The target is a peptidase from Bacteroidota, and the sequence shown may be only one domain of it. The binder is a small protein of 90 residues.

Target sequence: MKSNIKKNYVLGRVDKIDLPDLELFDLDAKIDTGAYSSSIHCHNIEIEKVNGKEILKCNLLDPKHPVYNEKVFRFDDFTRTRVKSSNGQVQKRFLIRTDILLFGNRFSTDFTLNDRQEMKYPILLGRKLLRQGFVVDVKQFNRSFRRKSKLEADNK

Starting design: QNLYRNILVEGVKKKDLKKLKKEIKKAEKEYGIEIELLAIGPYGGKNKKMLEYEVKSKDAKKAEKIIKKIAKRLKIKAKIRVRPYDGDDQ

Predicted complex (target, then binder):
């Protein structure tokens, strides 16, 4: 409707984001222009067969992250994919789809499940998401989170 | 212009992780440069790891030299690389 909204949202080097359908909020995320796919830190990946259908089970986030819980997440609509890791090796990973909240808007995107031992930022946001209307200014930080915080304060 | 670089420290044995991380953190304070640990992941096998650090571009050469010196002092066999790339790619 408004053509002036075609302006790109500005993301910084890092932010705090929400994954509302997973009930995960204020997640530490790094904007990763060097990666095509976004990723989410995971642990204990298992495939369970129930009546011939595959269910992916895992724990999400880094155990040291403040919002980490021991919830076992279950996905029946996952896919398998191949990614080239930062060390140049091709790895097989699972891919899930879920919405992310940024600047008060929902964006549908994919996350590969990143089974590393430690991750300071459990969410890495790649170019596939960024192409939906974001530009990156590495001098900035928490722009989406600060907007969310101001809106919450102003609603009082 | 890219304001940050990644430094990958590859092939570190599990037993050496704690000592290496501690000495790099000490050097961060000693030299007054930020060398932020982003991730630890697998490298070629279950007993070897890769550490991924982020530094400002202006500090990258100095940080690389510092990390190499620490690894040599600690007798840690590792490959150290500086890259602008800080994530996975397809």
């Amino acid at each position: 409707m408004k053509s002036n909204i075609k302006k790109n949202y500005v993301l910084g080097r890092v932010d705090k984001i929400d994954l509302p359908d997973l009930e995960l909020f204020d997640l530490d995320a790094k904007i990763d222009t060097g990666a095509y796919s976004s990723s989410i830190h995971c642990h204990n990946i298992e495939i369970e067969k129930v009546n011939g259908k595959e269910i992916l089970k895992c724990n999400l986030l880094d155990p040291k992250h403040p919002v980490y819980n021991e919830k076992v997440f279950r996905f029946d609509d996952f896919t398998r994919t191949r990614v080239k890791s930062s060390n140049g090796q091709v790895q097989k990973r699972f891919l899930i789809r879920t919405d992310i909240l940024l600047f008060g808007n929902r964006f549908s995107t994919d996350f590969t499940l990143n089974d590393r031992q430690e991750m300071k930022y459990p969410i890495l946001l790649g170019r596939k998401l960024l192409r939906q209307g974001f530009v990156v200014d590495v001098k900035q930080f928490n722009r989406s989170f600060r907007r969310k915080s101001k809106l919450e304060a102003d609603n009082k | 212009q890219n304001l940050y670089r990644n430094i990958l420290v590859e092939g570190v044995k599990k037993k050496d992780l704690k000592k290496l991380k501690k000495e790099i953190k000490k050097a961060e304070k000693e030299y007054g440069i930020e060398i932020e640990l982003l991730a630890i992941g697998p490298y070629g096998g279950k007993n070897k790891k890769m550490l991924e650090y982020e530094v400002k571009s202006k500090d990258a050469k100095k940080a690389e030299k510092i990390i190499k010196k620490i690894a040599k002092r600690l007798k840690i066999k590792a490959k150290i690389r500086v890259r602008p790339y800080d994530g996975d790619d397809q």

Where on the target does the binder sit? The site is mostly strands and loops. One loop runs from Asp32 to Ser37, a strand from Arg82 to Ser85 lies nearby, and a further stretch covers Thr112 to Tyr121. Positive side chains are plentiful: Arg13, Lys30, Lys84, Arg93, Arg116, Lys120 and Arg127. Asp32, Asp115 and Glu118 add negative spots. The starting binder meets this surface with its second and third strands and its C-terminal loop, residues 85 to 90.

Nothing here is measured in a laboratory: the structures are modelled, and each effect is judged from a structure prediction model's own scoring of the interface.

What happens when Asp86, in the binder's C-terminal loop, loses its charge through the substitution D86S?

Prediction: binding is improved, and this mutant becomes the best design so far. Asp86 only grazes the target's Asp32 and Gly34; the new serine stays there and also comes near the target's Ser86. Removing a negative charge close to Asp32 probably helps. Elsewhere, the binder's Leu8 now packs against Asn87, and Asp88 gains a backbone hydrogen bond with Tyr36.

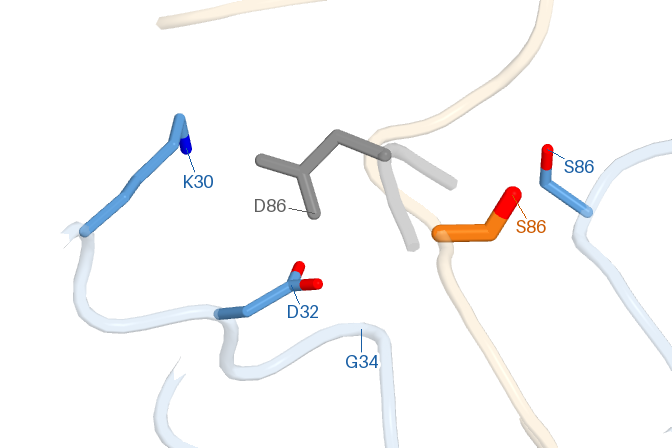
The D86S substitution near target residues Lys30, Asp32, Gly34 and Ser86, with the old side chain gray, the new one orange and the target blue. The close-ups each come from a single predicted structure, whose polar contacts are dashed; the text goes by what most predictions agree on, which may be fewer bonds.

Next, three substitutions together: Y4R in strand 1, G41E in strand 2 and Q90D at the C-terminal end. What do they do as a set?

Prediction: the triple mutant is expected to be a weaker binder, so all three are dropped. Before the change, Tyr4 packs on Arg13, Gly41 lies near Arg116, and the backbone of Gln90 hydrogen-bonds to Arg127. None of the three new side chains is placed with confidence. Arginine at 4 may repel Arg13, but the blame can't be divided among the three.

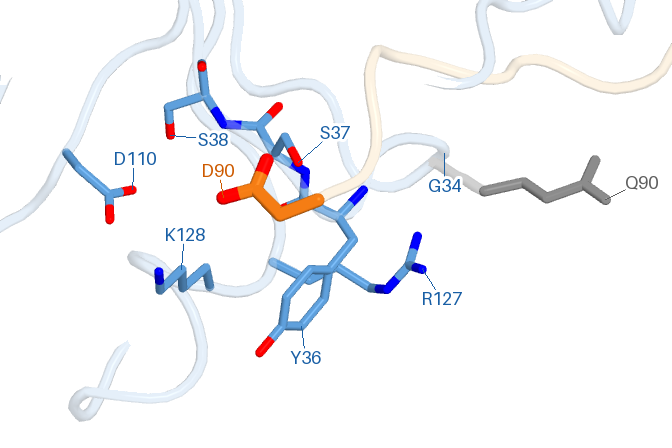
The Q90D substitution, laid onto the earlier design's pose, near target residues Gly34, Tyr36, Ser37, Ser38, Asp110, Arg127 and Lys128.

Does Asp89, in the C-terminal loop, need its charge? The substitution D89N keeps the size and removes the charge.

Prediction: neutral, so aspartate stays in the best design so far. Asp89 hydrogen-bonds to Ser37 and to the backbone of Lys84, and it packs on Val83. Asn89 trades these for hydrogen bonds to the backbone of Gly34 and Tyr36 and to Arg127. The backbone pairing with Lys84 survives. A polar side chain of similar size seems able to find equivalent partners.

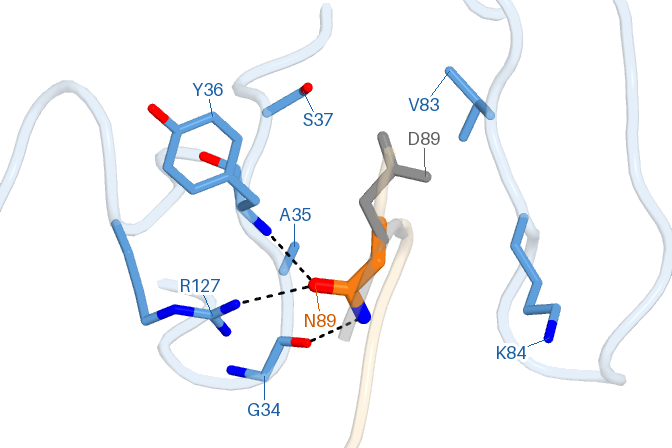
The D89N substitution near target residues Gly34, Ala35, Tyr36, Ser37, Val83, Lys84 and Arg127.

Leu37 sits in strand 2 of the binder. What if it turns acidic, as L37E?

Prediction: this substitution is deleterious and is not kept. The leucine makes only slight contact with Glu118 and Lys120, while the glutamate has no reliable position in the model. A likely reason is that a second negative charge near Glu118 is unwelcome.

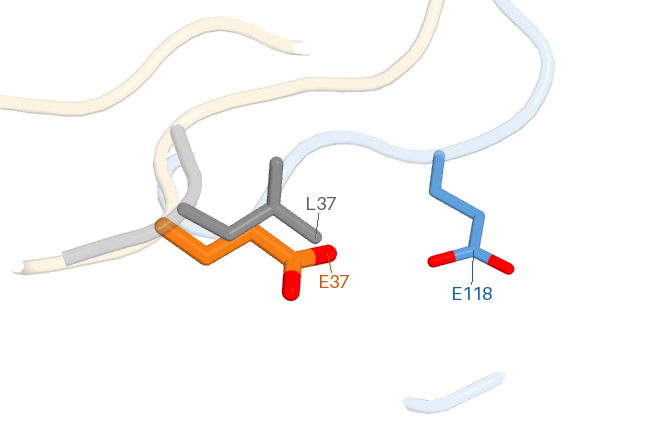
The L37E substitution near target residue Glu118.

Now three changes along strand 2 at once: E36M, L37Y and I40T. What does the strand gain or lose?

Prediction: the triple mutant is expected to be a stronger binder, and it becomes the best design so far. Glu36 gives up a salt bridge with Arg13 and a hydrogen bond to Tyr121; Met36 packs on Arg13 instead, and the binder's Glu34 picks up a salt bridge there. Tyr37 packs on Glu118 and Lys120 and hydrogen-bonds to Glu118. Thr40 keeps the backbone bonds with Gln117 and Glu118 but loses isoleucine's packing. Tyrosine's mix of ring and hydroxyl may suit position 37, though the gain belongs to the set, not to any one member.

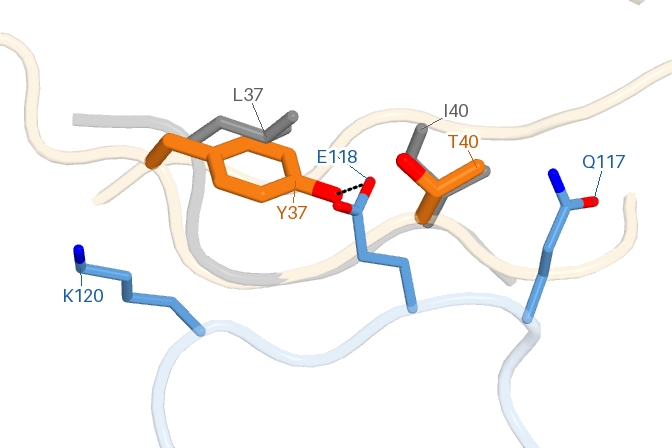
The I40T and L37Y substitutions near target residues Gln117, Glu118 and Lys120.

Arg83 lies in strand 4, just before the C-terminal loop. What does the shorter, uncharged side chain of R83N do?

Prediction: binding is reduced, and arginine stays. This is a puzzle at first, because Arg83 just touches the target's Ser86, whereas Asn83 hydrogen-bonds to that residue's backbone. But the neighboring Tyr85 loses its hydrogen bond to Lys30 and its packing on Gly34, resting on Gly88 instead. That disturbance may outweigh the local gain.

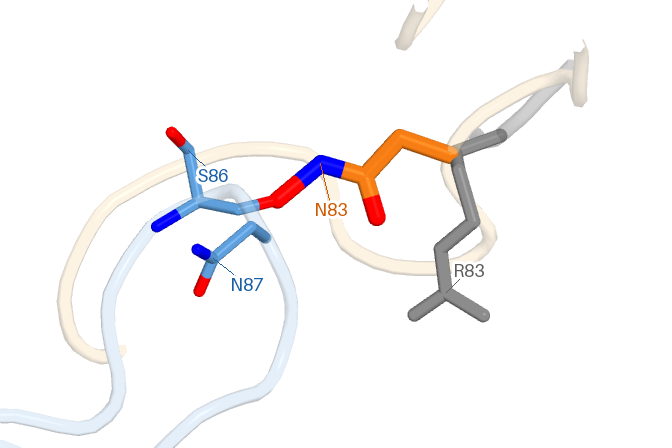
The R83N substitution near target residues Ser86 and Asn87.

Leu38 is in the middle of strand 2. Is a slightly smaller greasy side chain, L38V, good enough?

Prediction: this mutant is a weaker binder than the best design so far, which therefore keeps leucine. Leu38 packs on Lys30, and Val38 doesn't, probably because it is shorter. The backbone hydrogen bond with Lys120 is unaffected, and Met36 takes up some packing on Lys30 without rescuing the result.

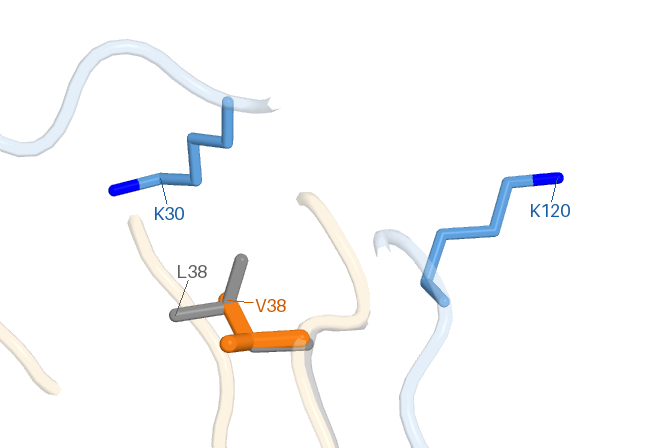
The L38V substitution near target residues Lys30 and Lys120.

Pro42 is at the far end of strand 2. What might a long, positive side chain do there, as P42R?

Prediction: the substitution is beneficial and is carried forward. The proline has no steady contact with the target, while Arg42 forms a salt bridge with Asp115. Opposite charges offer a simple explanation.

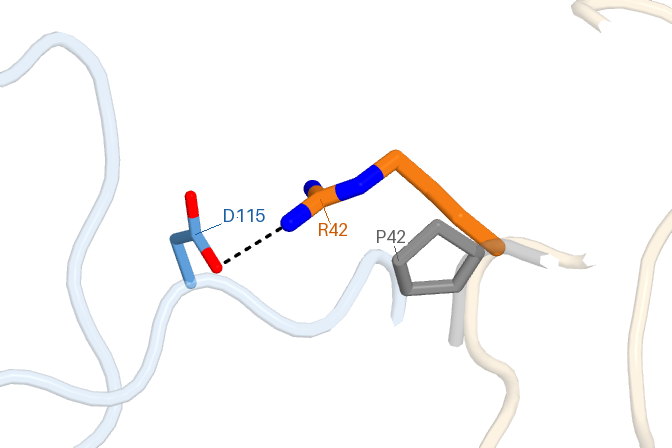
The P42R substitution near target residue Asp115.

Back to position 36 in strand 2, now methionine. Would an aromatic ring, M36Y, serve better?

Prediction: binding is greatly reduced, and methionine remains. Tyr36 of the binder turns to the target's Tyr121, packing and hydrogen-bonding there, and the packing on Arg13 is gone. Asp89 also shifts, leaving Ser37 and Val83 for Arg127 and the backbone of the target's Tyr36. The bulkier ring may not fit without disturbing its surroundings, but the contacts don't fully explain so large a drop.

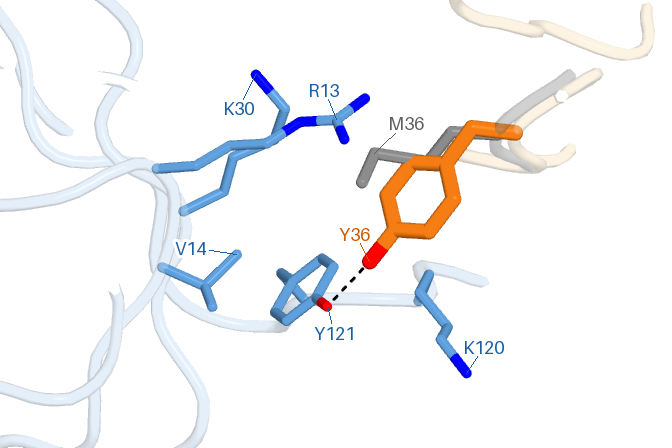
The M36Y substitution near target residues Arg13, Val14, Lys30, Lys120 and Tyr121.

Glu52 is in strand 3. Can a large aromatic side chain, E52Y, replace its charge?

Prediction: no, this one is deleterious, and the best design so far is unchanged. Glu52 holds Arg116 by a salt bridge and hydrogen-bonds to the target's Ser86. Tyr52 packs on Asn87 and Arg116 but has neither polar link. Losing a negative charge beside an arginine is the likely cost.

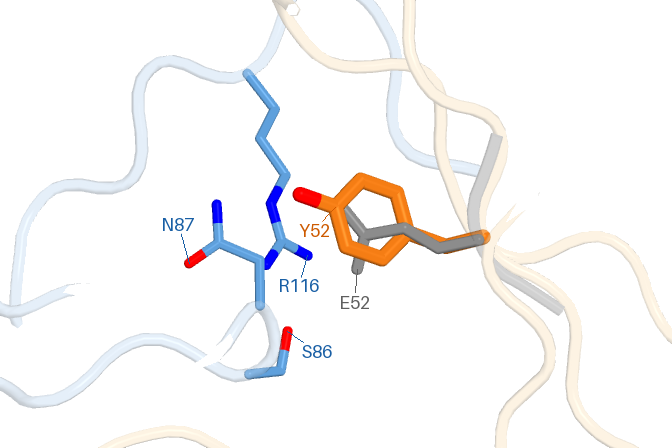
The E52Y substitution near target residues Ser86, Asn87 and Arg116.

Tyr85 opens the C-terminal loop. What if it becomes small and acidic, as Y85D?

Prediction: this mutant is expected to be a far weaker binder, and tyrosine is retained. Tyr85 hydrogen-bonds to Lys30 and packs on Gly34. Asp85 does neither and sits close to Asp32, where like charges probably repel. Asp89 again gives up Ser37 and Val83 for Arg127 and the backbone of Tyr36.

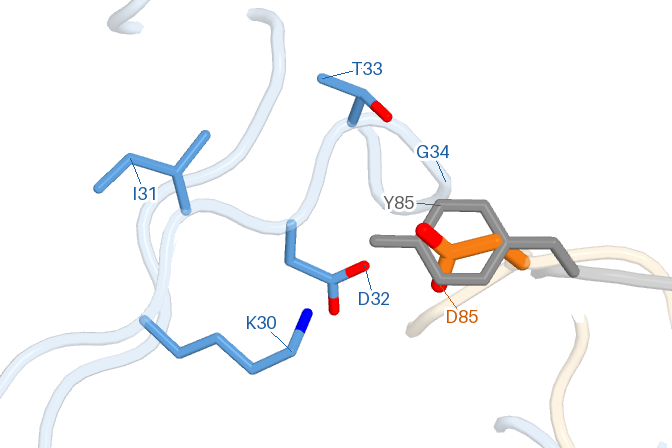
The Y85D substitution near target residues Lys30, Ile31, Asp32, Thr33 and Gly34.

What about the very first residue, in a loose N-terminal stretch, changed by Q1H?

Prediction: binding is unchanged, and glutamine is kept. Gln1 only brushes Thr33, and His1 has no steady contact at all. With so little at stake here, a neutral result is unsurprising.

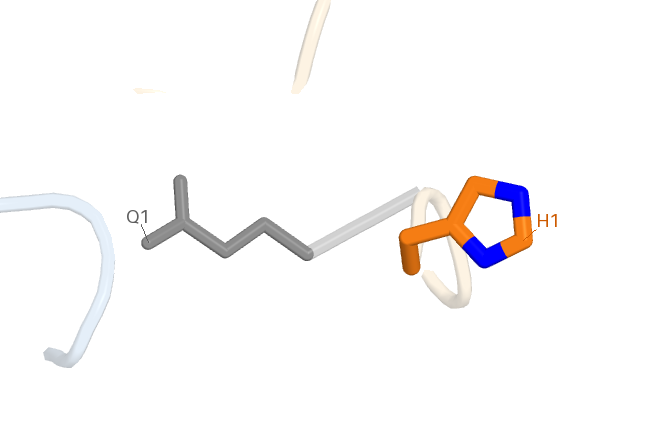
The Q1H substitution, with the old binder laid onto the new pose and no target residue close enough to be drawn.

Asp89 returns, this time with a greasy replacement, D89L. Does the loop tolerate it?

Prediction: binding is strongly reduced, and the substitution is rejected. Leu89 packs on Lys84 but loses the hydrogen bonds to Ser37 and to the backbone of Lys84, along with the backbone pairing there. Links from Arg42 to Asp115, Asp88 to Arg93 and the Gln90 backbone to Arg127 vanish too. Leucine can't replace polar bonds, which probably explains much of the loss.

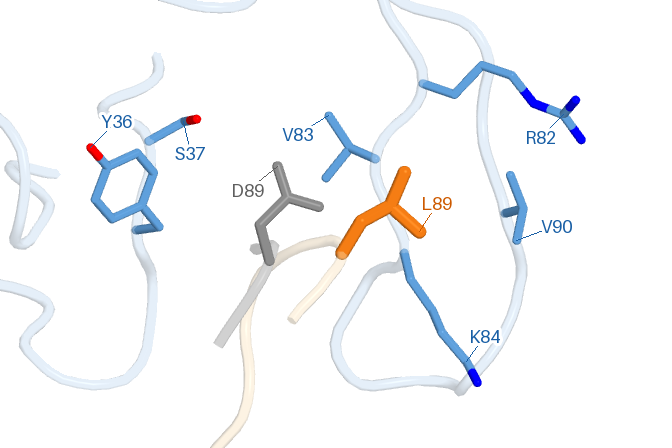
The D89L substitution near target residues Tyr36, Ser37, Arg82, Val83, Lys84 and Val90.

And Glu52 in strand 3, cut down to a small polar side chain by E52S?

Prediction: strongly deleterious, so glutamate holds its place. Ser52 has no steady contact with the target, and the salt bridge with Arg116 and the hydrogen bond to the target's Ser86 both disappear. Serine is probably too short, and it has no charge to offer.

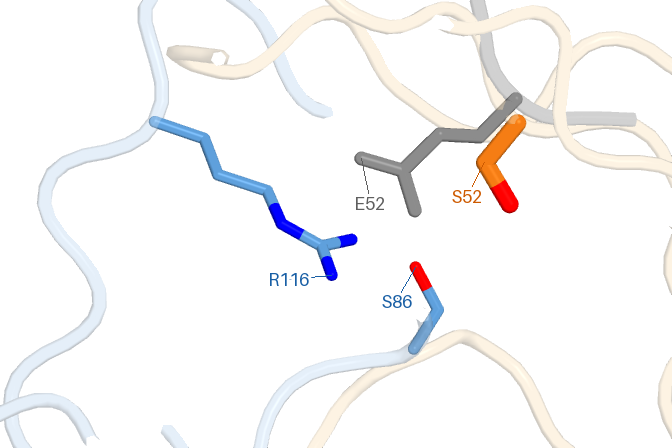
The E52S substitution near target residues Ser86 and Arg116.

Gly41 sits in strand 2, beside Arg42. What does an acidic side chain, G41D, add by itself?

Prediction: binding is improved, and the mutant becomes the best design so far. Gly41 scarcely reaches Arg116; Asp41 packs on it. A negative side chain beside a positive one is a plausible reason.

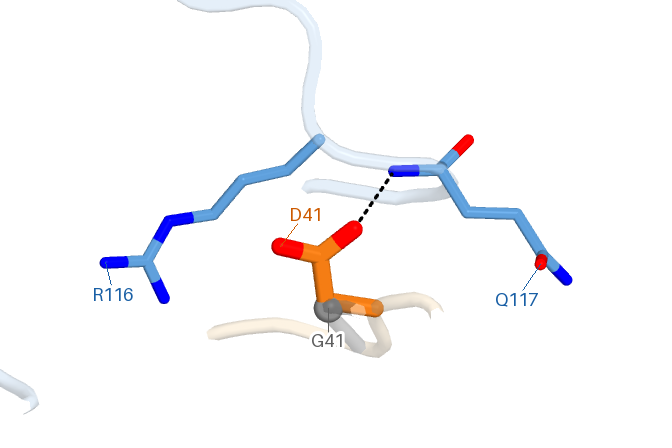
The G41D substitution near target residues Arg116 and Gln117.

With Asp41 in place, does Arg42 still matter? The substitution R42P puts the original proline back.

Prediction: it is expected to bind far more weakly, and arginine stays. Arg42 hydrogen-bonds to the backbone of Asp115, whereas Pro42 merely packs on Gln117. Asp41 gains a salt bridge with Arg116 and a hydrogen bond to Asn87, yet these don't compensate. Proline lacks the polar, charged reach of arginine.

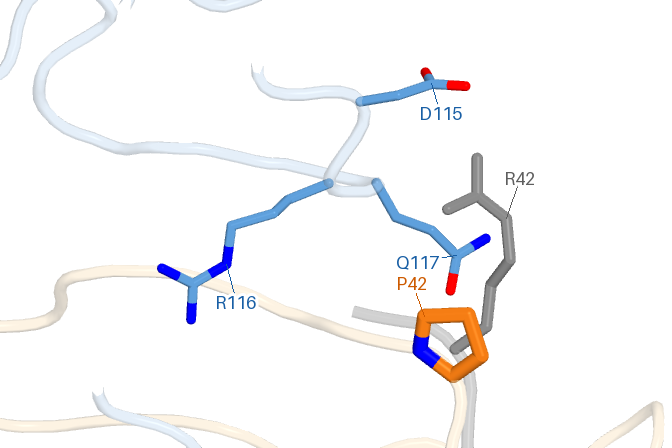
The R42P substitution near target residues Asp115, Arg116 and Gln117.

Last, Leu38 in strand 2 again: can a polar side chain of similar length, L38Q, do its job?

Prediction: binding is reduced, and leucine is kept. Gln38 swaps packing on Lys30 for a hydrogen bond to it, while the backbone bond with Lys120 persists. Gln90 also packs on Lys84. The greasy contact appears to be worth more here than the polar one.

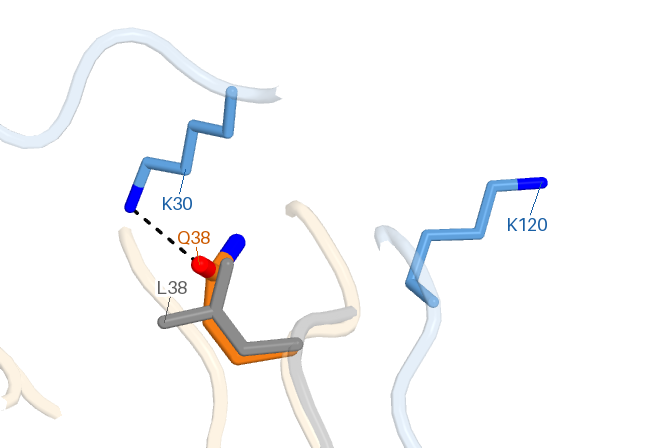
The L38Q substitution near target residues Lys30 and Lys120.

The overall best is therefore the G41D mutant, which carries D86S, E36M, L37Y, I40T, P42R and G41D. It is predicted to bind far better than the starting design.

Final design: QNLYRNILVEGVKKKDLKKLKKEIKKAEKEYGIEIMYLATDRYGGKNKKMLEYEVKSKDAKKAEKIIKKIAKRLKIKAKIRVRPYSGDDQ

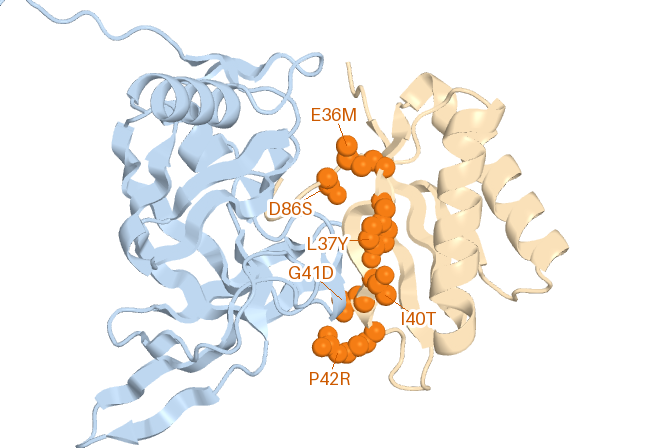
The whole final complex, with the target pale blue, the binder pale orange and the side chains that differ from the start shown as orange spheres.

So what does this target want from a binder? The predictions favor matching its positive patches with negative side chains. Glu52 should stay glutamate to hold Arg116, since both tyrosine and serine lose out, and Asp41 adds to the same area. Arg42 answers Asp115, and proline is the poorer choice there with either neighbor at 41.

In strand 2, position 38 wants leucine's greasy bulk over Lys30, not valine or glutamine. Position 36 favors methionine over tyrosine. Tyr37 looks promising beside Glu118 and Lys120, but it arrived with Met36 and Thr40, so its own share is unknown; glutamate there is disfavored.

In the C-terminal loop, Tyr85 should remain aromatic, and position 89 needs a polar side chain: aspartate and asparagine are predicted to serve equally, leucine badly. Serine is preferred to aspartate at 86, and arginine to asparagine at 83. Above all, avoid extra negative charge near Asp32 or Glu118, and avoid trading the loop's hydrogen bonds for grease. Position 1 appears free to vary, while positions 4 and 90 remain open questions, having changed only as part of a set.